Antibody Fv design against ribosomal protein uS10

The starting design was an antibody Fv of 223 residues, modelled against small ribosomal subunit protein uS10. All structures were computed, and every effect came from comparing predicted interfaces rather than from measurement.

Target sequence: MSGYKDTGKPAPEAQTIHRIRITLTSRNVKSLEKVCFDLVKGAKEKSLKVKGPVRMPTKTLRITTRKTPCGEVRIHKRVIDLHSPSEVVKDITSVSLEPGVEAEVTVADS

Starting design: VH: EVQLVESGGGLVQPGGSLRLSCAASGFTLSDYYMSWVRQAPGKGLEWVSVIESDGKINYADSVKGRFTISRHNSKNTLYLQMNSLRAEDTAVYYCARFEFFSSVWGQGTTVTVSS VL: DIVMTQSPSFLSASVGDRVTITCRASQGGRIAVAWYQQKPGKAPKLLIYADDMLESGVPSRFSGSGSGTEFTLTISSLQPEDFATYYCQQNYYYSPYTFGQGTKLEIK

A model of the two together, with the target as the first chain:
């Protein structure tokens, strides 16, 4: 048993590859497509294995209130799968997102 | 399935008018940028007009002032009203949905402007 | 507007040849380029989207590459069914989804 001691900068975890799923949602299809494009291009620039984007069913939310007439809100969804180190995914997503697009990152290690 | 079906093409005299329709199925048309693209006989593809999901509209210079793009959301249908038609407007007109990761085209409808 | 300049306008080739079609954008940036095949009397068929991604059902002999302002469609070994007209399209930034002028690929 040897303890890890903090003597300076920790070594980067550049070689550990995870199966990562990025789930993207937005009310705005064009914005969603732009973010997907930037993520895929960023991942390919870093030589990552990329699958997607896969179009998922659009979720329709009905907003009904007695005070305001409301219509429907449609939430569009895309999924991108990567095989990537965690740090690389953080870099890609931090640069690529824009307002109105939400991203959920799921790590599937096995 | 996602489909676009154009209709309303035909033979018309110069100076005349014609309205094209594009019925969409399998998606909500108003969520997307929707375009008209035309192709004159033996010529290349020419973008004509777009209506953006937020309702902003743009036209090619060659048709600006003569053509009007619109949509009817409850009918899920895109329209192109063509006025003051000229011989050079003779073409197959396509309705299209363009995205970064896909495109959807209709089969096209033929407009012939001839005396 | 972004002008797409496609070359060559006409290409004559034999079955089995490798051919390359080039499309140049008048401006760079975040351009998404698509490539279409069109046969007479038919609507354009998507081959390549997002610069280099192959559409489902399109043979792997088709490939796209490029970045910035220069984009390329390559057919690695022509087949008889590949003789058609090819178009590039940019579909990024502004409303005009502008097309290259086309490349007619004929057998000879």
């Amino acid at each position: 048993m040897s303890g890890y001691k903090d003597t300076g900068k920790p070594a980067p975890e550049a070689q550990t590859i995870h199966r990562i799923r990025i789930t993207l949602t937005s009310r705005n299809v064009k914005s969603l497509e732009k973010v997907c494009f930037d993520l895929v291009k960023g991942a390919k620039e870093k030589s990552l294995k990329v699958k997607g984007p896969v179009r998922m069913p659009t979720k329709t939310l009905r907003i009904t209130t007695r005070k305001t007439p409301c219509g429907e809100v449609r939430i569009h969804k895309r999924v991108i799968d990567l095989h990537s180190p965690s740090e690389v995914v953080k870099d890609i997503t931090s640069v690529s997102l824009e307002p109105g697009v939400e991203a959920e990152v799921t790590v599937a290690d096995s | 399935e996602v489909q676009l079906v154009e209709s309303g093409g035909g033979l018309v005299q110069p100076g005349g008018s014609l309205r094209l329709s594009c019925a969409a199925s399998g998606f909500t048309l108003s969520d997307y940028y929707m375009s008209w693209v035309r192709q004159a006989p033996g010529k290349g593809l020419e973008w004509v007009s777009v209506i953006e999901s937020d309702g902003k509209i743009n036209y090619a210079d060659s048709v600006k002032g003569r053509f009007t793009i619109s949509r009817h959301n409850s009918k899920n249908t895109l329209y192109l009203q063509m006025n003051s038609l000229r011989a050079e407007d003779t073409a197959v007109y396509y309705c299209a949905r363009f995205e970064f990761f896909s495109s959807v085209w209709g089969q096209g409808t033929t407009v012939t402007v001839s005396s | 507007d972004i002008v797409m300049t496609q070359s060559p306008s006409f290409l004559s080739a034999s079955v089995g040849d490798r051919v390359t079609i080039t499309c140049r954008a008048s401006q760079g940036g975040r351009i998404a380029v698509a490539w279409y095949q069109q046969k007479p009397g038919k609507a354009p068929k998507l081959l390549i989207y997002a610069d280099d991604m192959l559409e489902s059902g399109v043979p792997s002999r088709f490939s796209g590459s490029g970045s910035g302002t220069e984009f390329t469609l390559t057919i690695s070994s022509l087949q008889p069914e590949d003789f058609a007209t090819y178009y590039c399209q940019q579909n990024y930034y502004y409303s005009p989804y502008t097309f290259g002028q086309g490349t007619k690929l004929e057998i000879k």

Binder residues carry H: for the heavy chain or L: for the light chain, while target residues have no prefix. Numbering is sequential along each chain.

The Fv lay across a target helix and the neighbouring loop and strands. In CDR-H3, H:Phe100 and H:Phe101 rested on the helix around Phe37, and H:Glu99 formed salt bridges with Arg55 and Arg78. H:Asp31 held Arg74 and His76 on a strand, while the light chain paired with Asp38, Lys41 and Lys44. Each step was made from, and compared with, the baseline, meaning the best design up to that point.

Step 1. Incorporating L:Arg30Asn was predicted to reduce affinity sharply. The arginine in CDR-L1 had formed a salt bridge with Asp38, which the shorter, neutral asparagine could not reproduce. The variant had no reliable docked position, suggesting that the starting design depended on this charge pair.

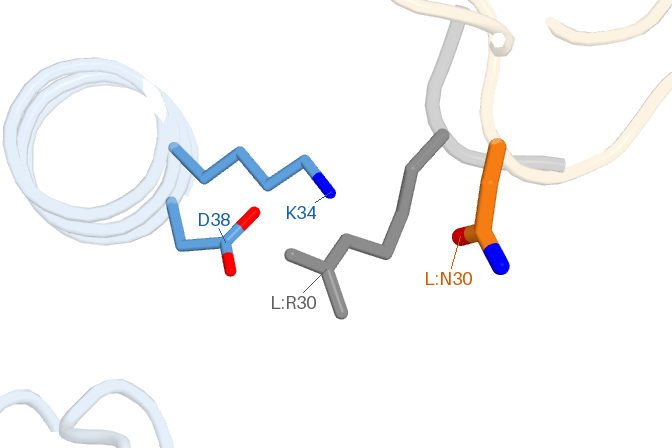
L:Arg30Asn laid onto the earlier pose near Lys34 and Asp38, with the old side chain gray, the new one orange and target residues blue. Dashes in these pictures mark polar contacts in a single prediction; the text counts only contacts that most of the models share.

Step 2. The predicted outcome for L:Tyr92Ser was a gain, and it became the baseline. The CDR-L3 tyrosine had made no consistent contact, whereas serine sat against Phe37 in a shifted pose. H:Glu52 and H:Asp54 gained salt bridges to Lys30, and H:Phe100 exchanged Lys34 for Cys36. H:Tyr32 lost its hydrogen bond to Arg55, and H:Asp31 its packing on Arg74. Removing an unengaged ring probably let the Fv settle more favorably against the helix.

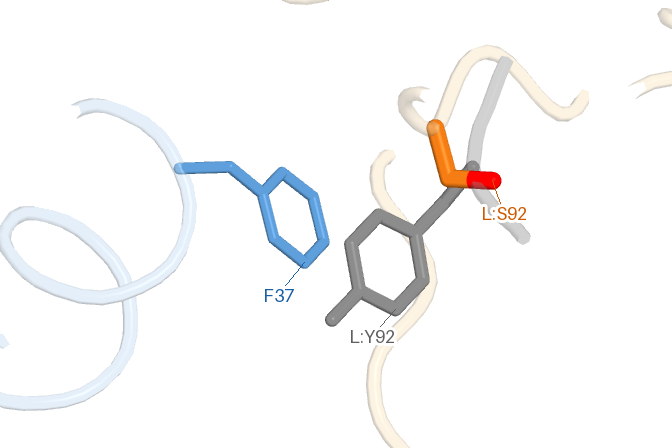
L:Tyr92Ser beside Phe37, with the old binder laid onto the new pose.

Step 3. The variant with H:Tyr32Trp, H:Ser102Asn and L:Ala50Leu showed impaired binding in the model. The tryptophan lay against Arg55 instead of Val29, and the asparagine lost the serine's faint contact with Arg55. The leucine kept a backbone hydrogen bond to Lys44 and added packing on Pro53. However, the hydrogen bonds from H:Asp31 to His76 and from the H:Phe100 backbone to Glu33 disappeared. The added bulk may have won peripheral contacts at the expense of more useful ones.

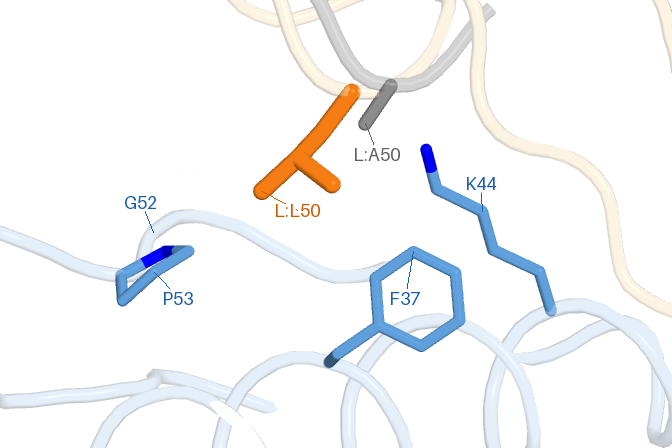
L:Ala50Leu among Phe37, Lys44, Gly52 and Pro53.

Step 4. Bearing H:Tyr33Ile, L:Arg30Tyr and L:Ala32Ser, the binder was expected to bind much less strongly. In the baseline, H:Tyr33 touched Lys30 and L:Ala32 touched Phe37, while L:Arg30 lay along Phe37 and Lys41 and paired with Asp38 and Glu45. The variant could not be placed with confidence. Losing those charge pairs with nothing to compensate was a plausible cause, though the mutations were not separated.

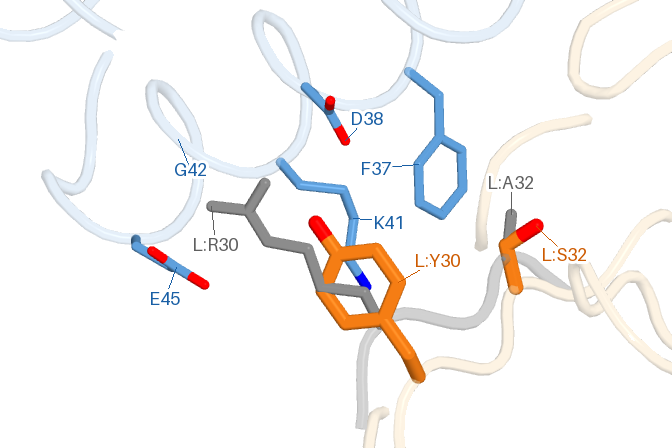
L:Arg30Tyr and L:Ala32Ser near Phe37, Asp38, Lys41 and Glu45.

Step 5. L:Ile31Val, L:Tyr93His and L:Tyr94Asp together gave a poorer predicted binder. L:Tyr93 had covered Glu33, Lys34 and Phe37, but histidine met only Lys30. The valine merely grazed Phe37 and lacked the isoleucine's backbone hydrogen bond to Lys41, while position L:94 stayed unengaged. The pose shifted and the heavy chain's salt bridges to Lys30 broke, suggesting that these light-chain loops helped position the whole Fv.

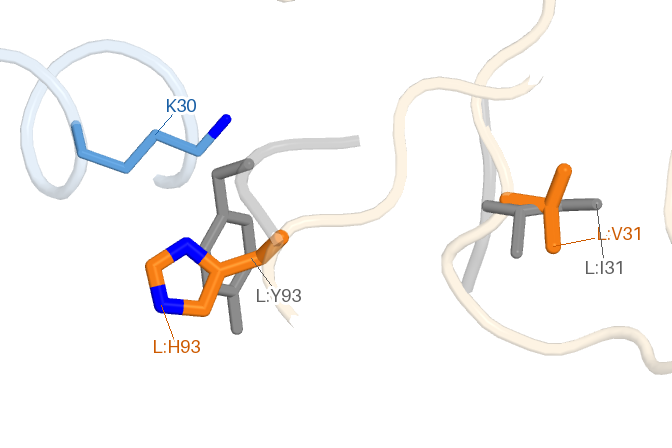
L:Tyr93His and L:Ile31Val with Lys30, the old binder laid onto the new pose.

Step 6. For H:Phe100Tyr, L:Met53Leu and L:Tyr93Phe, the computed consequence for complex formation was a loss. Tyrosine at H:100 kept Glu33 and Phe37 but gave up Cys36, Val40 and Pro53, a nonpolar patch that probably suited a hydroxyl poorly. The leucine retained Lys44 without the methionine's reach to Val50 and Lys51, and L:Phe93 touched only Lys34. Each mutation looked conservative, yet each covered less of the target.

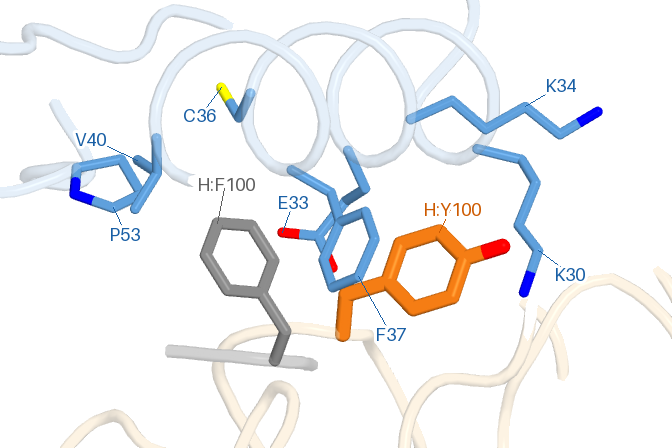
H:Phe100Tyr with Glu33, Cys36, Phe37, Val40 and Pro53.

Step 7. Introducing L:Arg30Asn, this time alongside L:Ser92, was predicted to weaken binding greatly. The arginine's salt bridges to Asp38 and Glu45 and its packing on Phe37 and Lys41 were at stake, and without it no dependable pose emerged. The gain from step 2 had apparently not freed the design from its reliance on this residue.

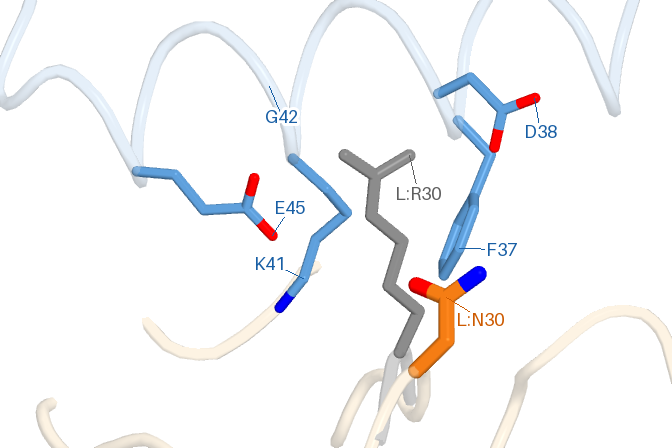
L:Arg30Asn laid onto the earlier pose near Phe37, Asp38, Lys41 and Glu45.

Step 8. Against the baseline, the modelled result of H:Asp31Asn was a large loss. Asparagine in CDR-H1 still touched His76, but the hydrogen bond to it and the salt bridge to Arg74 were gone. H:Thr28 also left Arg74, and H:Phe100 lost its backbone bond to Glu33. Because the two side chains are nearly the same size, this single mutation pointed to the carboxylate as an anchor on the strand.

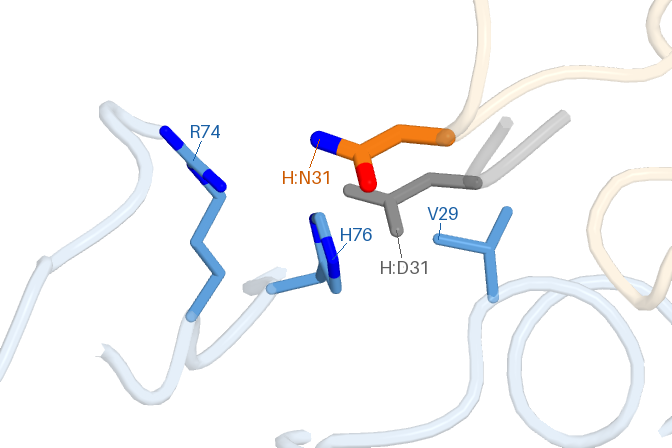
H:Asp31Asn with Val29, Arg74 and His76.

Step 9. Predicted binding for the H:Phe100Leu, L:Ser92Asn and L:Tyr93Arg variant was severely impaired. Leucine, like tyrosine before it, kept Glu33 and Phe37 but missed Cys36, Val40 and Pro53. The asparagine lost the serine's contact with Phe37, and the arginine only brushed Lys30. Some CDR-H1 contacts returned, but probably too little to offset the thinner packing along the helix.

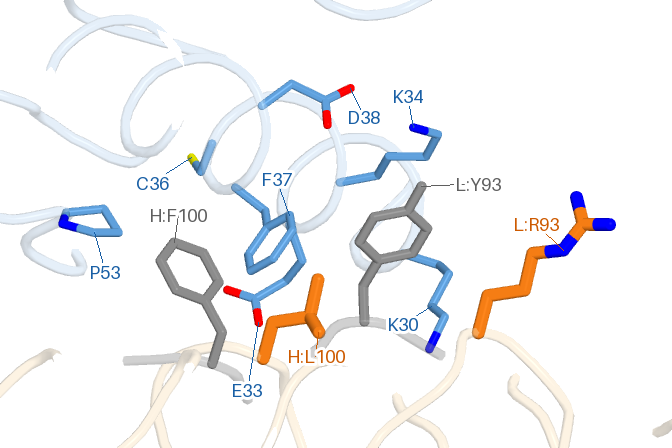
H:Phe100Leu and L:Tyr93Arg near Lys30, Glu33, Lys34, Phe37 and Pro53.

Step 10. With H:Glu99Asp, H:Phe100Asn and L:Tyr49Leu, the binder was computed to hold the target far less strongly, and no convincing complex formed. Aspartate kept the charge but may have been too short to span Arg55 and Arg78. Asparagine put a polar group where phenylalanine had covered nonpolar surface. Leucine could not supply the hydrogen bond that the framework tyrosine made to the Gly52 backbone. Any of these could have contributed.

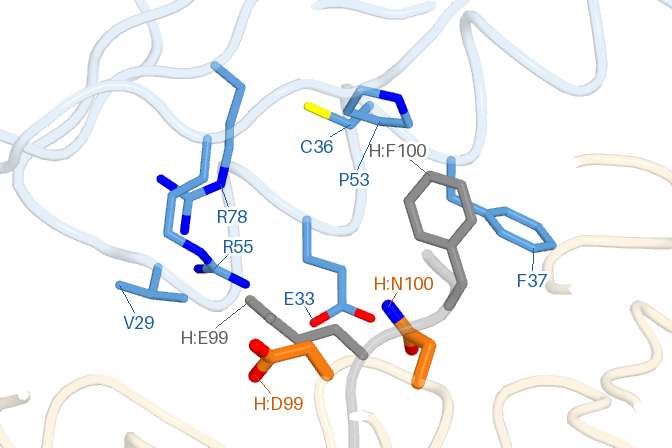
H:Phe100Asn and H:Glu99Asp laid onto the earlier pose near Glu33, Phe37, Arg55 and Arg78.

Step 11. H:Tyr33Ser, L:Arg30Asn and L:Ala32Phe made a better predicted binder, and all three were carried into the new baseline. Where alanine had touched only Phe37, L:Phe32 packed against Phe37, Val40, Lys41 and Lys44. L:Asn30 stayed on Phe37 without the arginine's salt bridges, H:Ser33 lost contact with Lys30, and L:Asp51 no longer paired with Lys41. Since L:Arg30Asn alone had twice fared badly, its companions evidently changed its cost. The new aromatic packing was the likeliest compensation, although no variant isolated it.

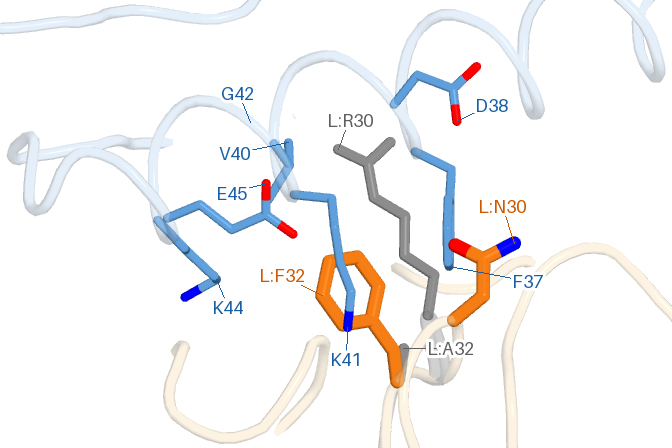
L:Arg30Asn and L:Ala32Phe with Phe37, Asp38, Val40, Lys41 and Lys44.

Step 12. Incorporating H:Glu99Arg, L:Tyr93Met and L:Tyr94Arg was expected to cut affinity steeply, and the model found no trustworthy placement. H:Glu99 had sat close to the like charge of Glu33, but reversing it would set a positive group against its partners Arg55 and Arg78. That repulsion, with removal of the L:Tyr93 ring from the helix, was a reasonable explanation. L:Tyr94 had no stable contact to lose.

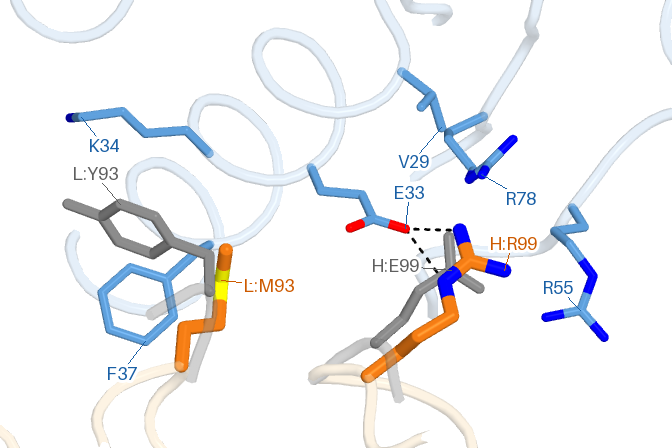
L:Tyr93Met and H:Glu99Arg near Glu33, Lys34, Phe37, Arg55 and Arg78.

Step 13. The predicted outcome for H:Glu99Ile, H:Phe101His and L:Tyr93Phe was a loss. The Fv adopted a different pose, with the isoleucine on Pro57 and no longer bridging the arginines. The histidine only skimmed Met56, whereas phenylalanine had rested on Pro53 and Arg55. L:Phe93 moved to Glu33, Pro53, Arg55 and Arg78. This rearrangement suggested that the original CDR-H3 residues helped fix the binder's orientation.

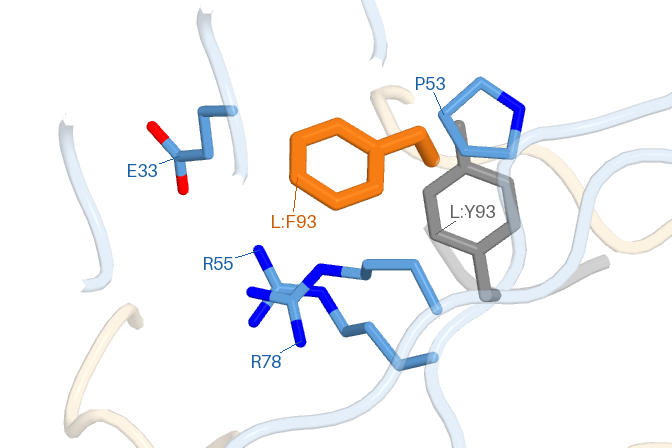
L:Tyr93Phe with Glu33, Pro53, Arg55 and Arg78, the old binder laid onto the new pose.

Step 14. The variant carrying H:Tyr32Val, H:Glu99His and L:Asn30Gln was heavily impaired in predicted binding, and its pose was uncertain. H:Tyr32 had lain against Val29 and L:Asn30 against Phe37. Histidine offered no negative charge for Arg55 and Arg78, which fitted the other results at H:99 without ruling out the accompanying mutations.

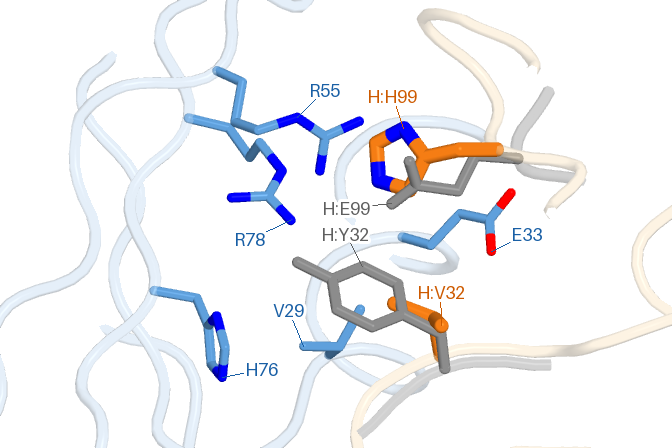
H:Glu99His and H:Tyr32Val laid onto the earlier pose near Val29, Glu33, Arg55 and Arg78.

Step 15. Bearing L:Tyr49Leu, L:Ala50Val and L:Tyr93Trp, the binder was predicted to bind less strongly. Leucine and valine both disengaged, forfeiting hydrogen bonds to Gly52 and Lys44, respectively. Tryptophan touched Lys30 and Lys34 but left Glu33 and Phe37. H:Phe101 moved onto Cys36 and Phe37 as H:Phe100 withdrew from Cys36, Val40 and Pro53, so the light-chain mutations seemed to disturb the heavy chain's fit as well.

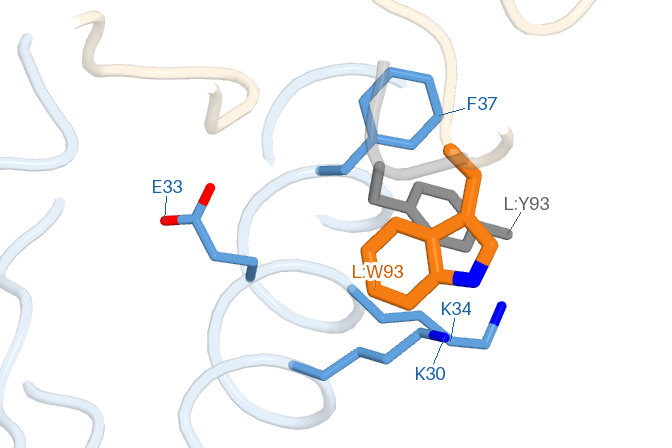
L:Tyr93Trp with Lys30, Glu33, Lys34 and Phe37.

Step 16. L:Tyr93Glu yielded a far poorer predicted binder, with no well-defined complex. Glutamate might have paired with Lys34, but it removed the ring that lay on Glu33, Lys34 and Phe37 and put a like charge near Glu33. Together with the earlier variants, this suggested that the site suited tyrosine's particular shape and polarity.

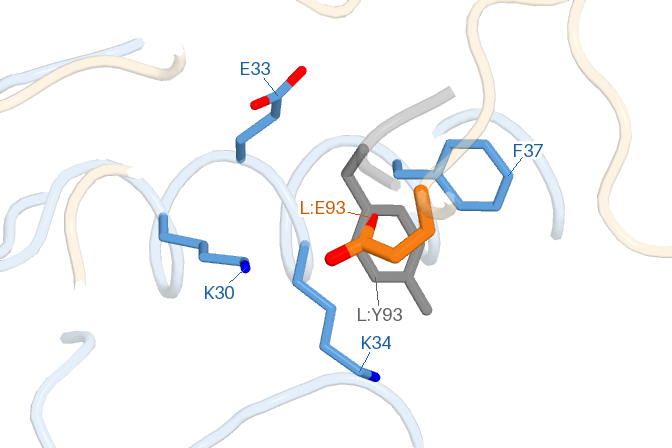
L:Tyr93Glu laid onto the earlier pose near Lys30, Glu33, Lys34 and Phe37.

Step 17. For H:Asp54Tyr, the computed effect on complex formation was a large loss, and docking became unreliable. The CDR-H2 aspartate only grazed Lys30 in this baseline, so its contacts did not explain the result. A longer-range attraction to the basic target, or an effect on loop shape, remained possible.

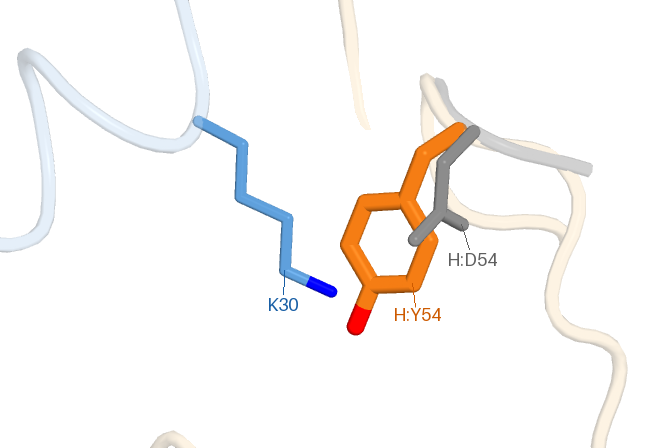
H:Asp54Tyr laid onto the earlier pose near Lys30.

The best design overall came from step 11 and carried H:Tyr33Ser, L:Arg30Asn, L:Ala32Phe and L:Tyr92Ser. Its predicted binding was far better than that of the start, and its interface was modelled with confidence.

Final design: VH: EVQLVESGGGLVQPGGSLRLSCAASGFTLSDYSMSWVRQAPGKGLEWVSVIESDGKINYADSVKGRFTISRHNSKNTLYLQMNSLRAEDTAVYYCARFEFFSSVWGQGTTVTVSS VL: DIVMTQSPSFLSASVGDRVTITCRASQGGNIFVAWYQQKPGKAPKLLIYADDMLESGVPSRFSGSGSGTEFTLTISSLQPEDFATYYCQQNSYYSPYTFGQGTKLEIK

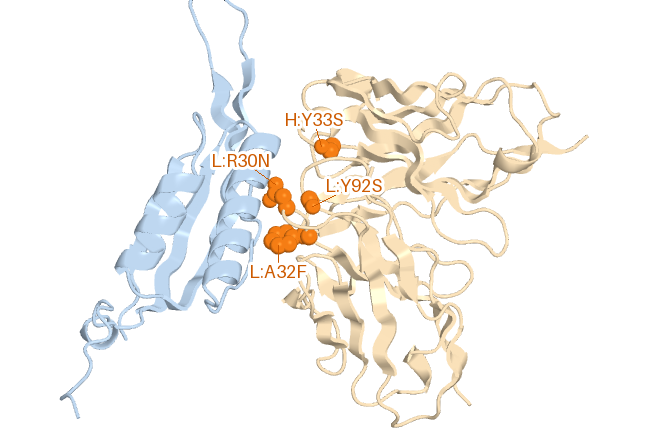
The whole final complex, with the target pale blue, the binder pale orange and side chains that differ from the start as orange spheres.

For this target, the predictions favored aromatic cover of the helix around Phe37. H:Phe100 reached Cys36, Val40 and Pro53, L:Phe32 extended the packing to Lys41 and Lys44, and L:Tyr93 covered Glu33 and Lys34, with a small serine beside it at L:92. On the adjoining loop, the favored design kept H:Phe101 on Pro53 and Arg55, L:Tyr49 bonded to Gly52 and L:Met53 along Val50 and Lys51.

Around that core, the predictions favored acids facing the target's basic residues: H:Asp31 for Arg74, H:Glu99 for Arg55 and Arg78, and H:Glu52 with nearby H:Asp54 for Lys30. They argued against replacing H:Asp31, H:Asp54 or L:Tyr93. Every variant altering H:Glu99 or H:Phe100 also lost ground, even with similar side chains, though always alongside other mutations. Removing L:Arg30 was disfavored on its own and was tolerated only in combination with L:Phe32 and H:Ser33.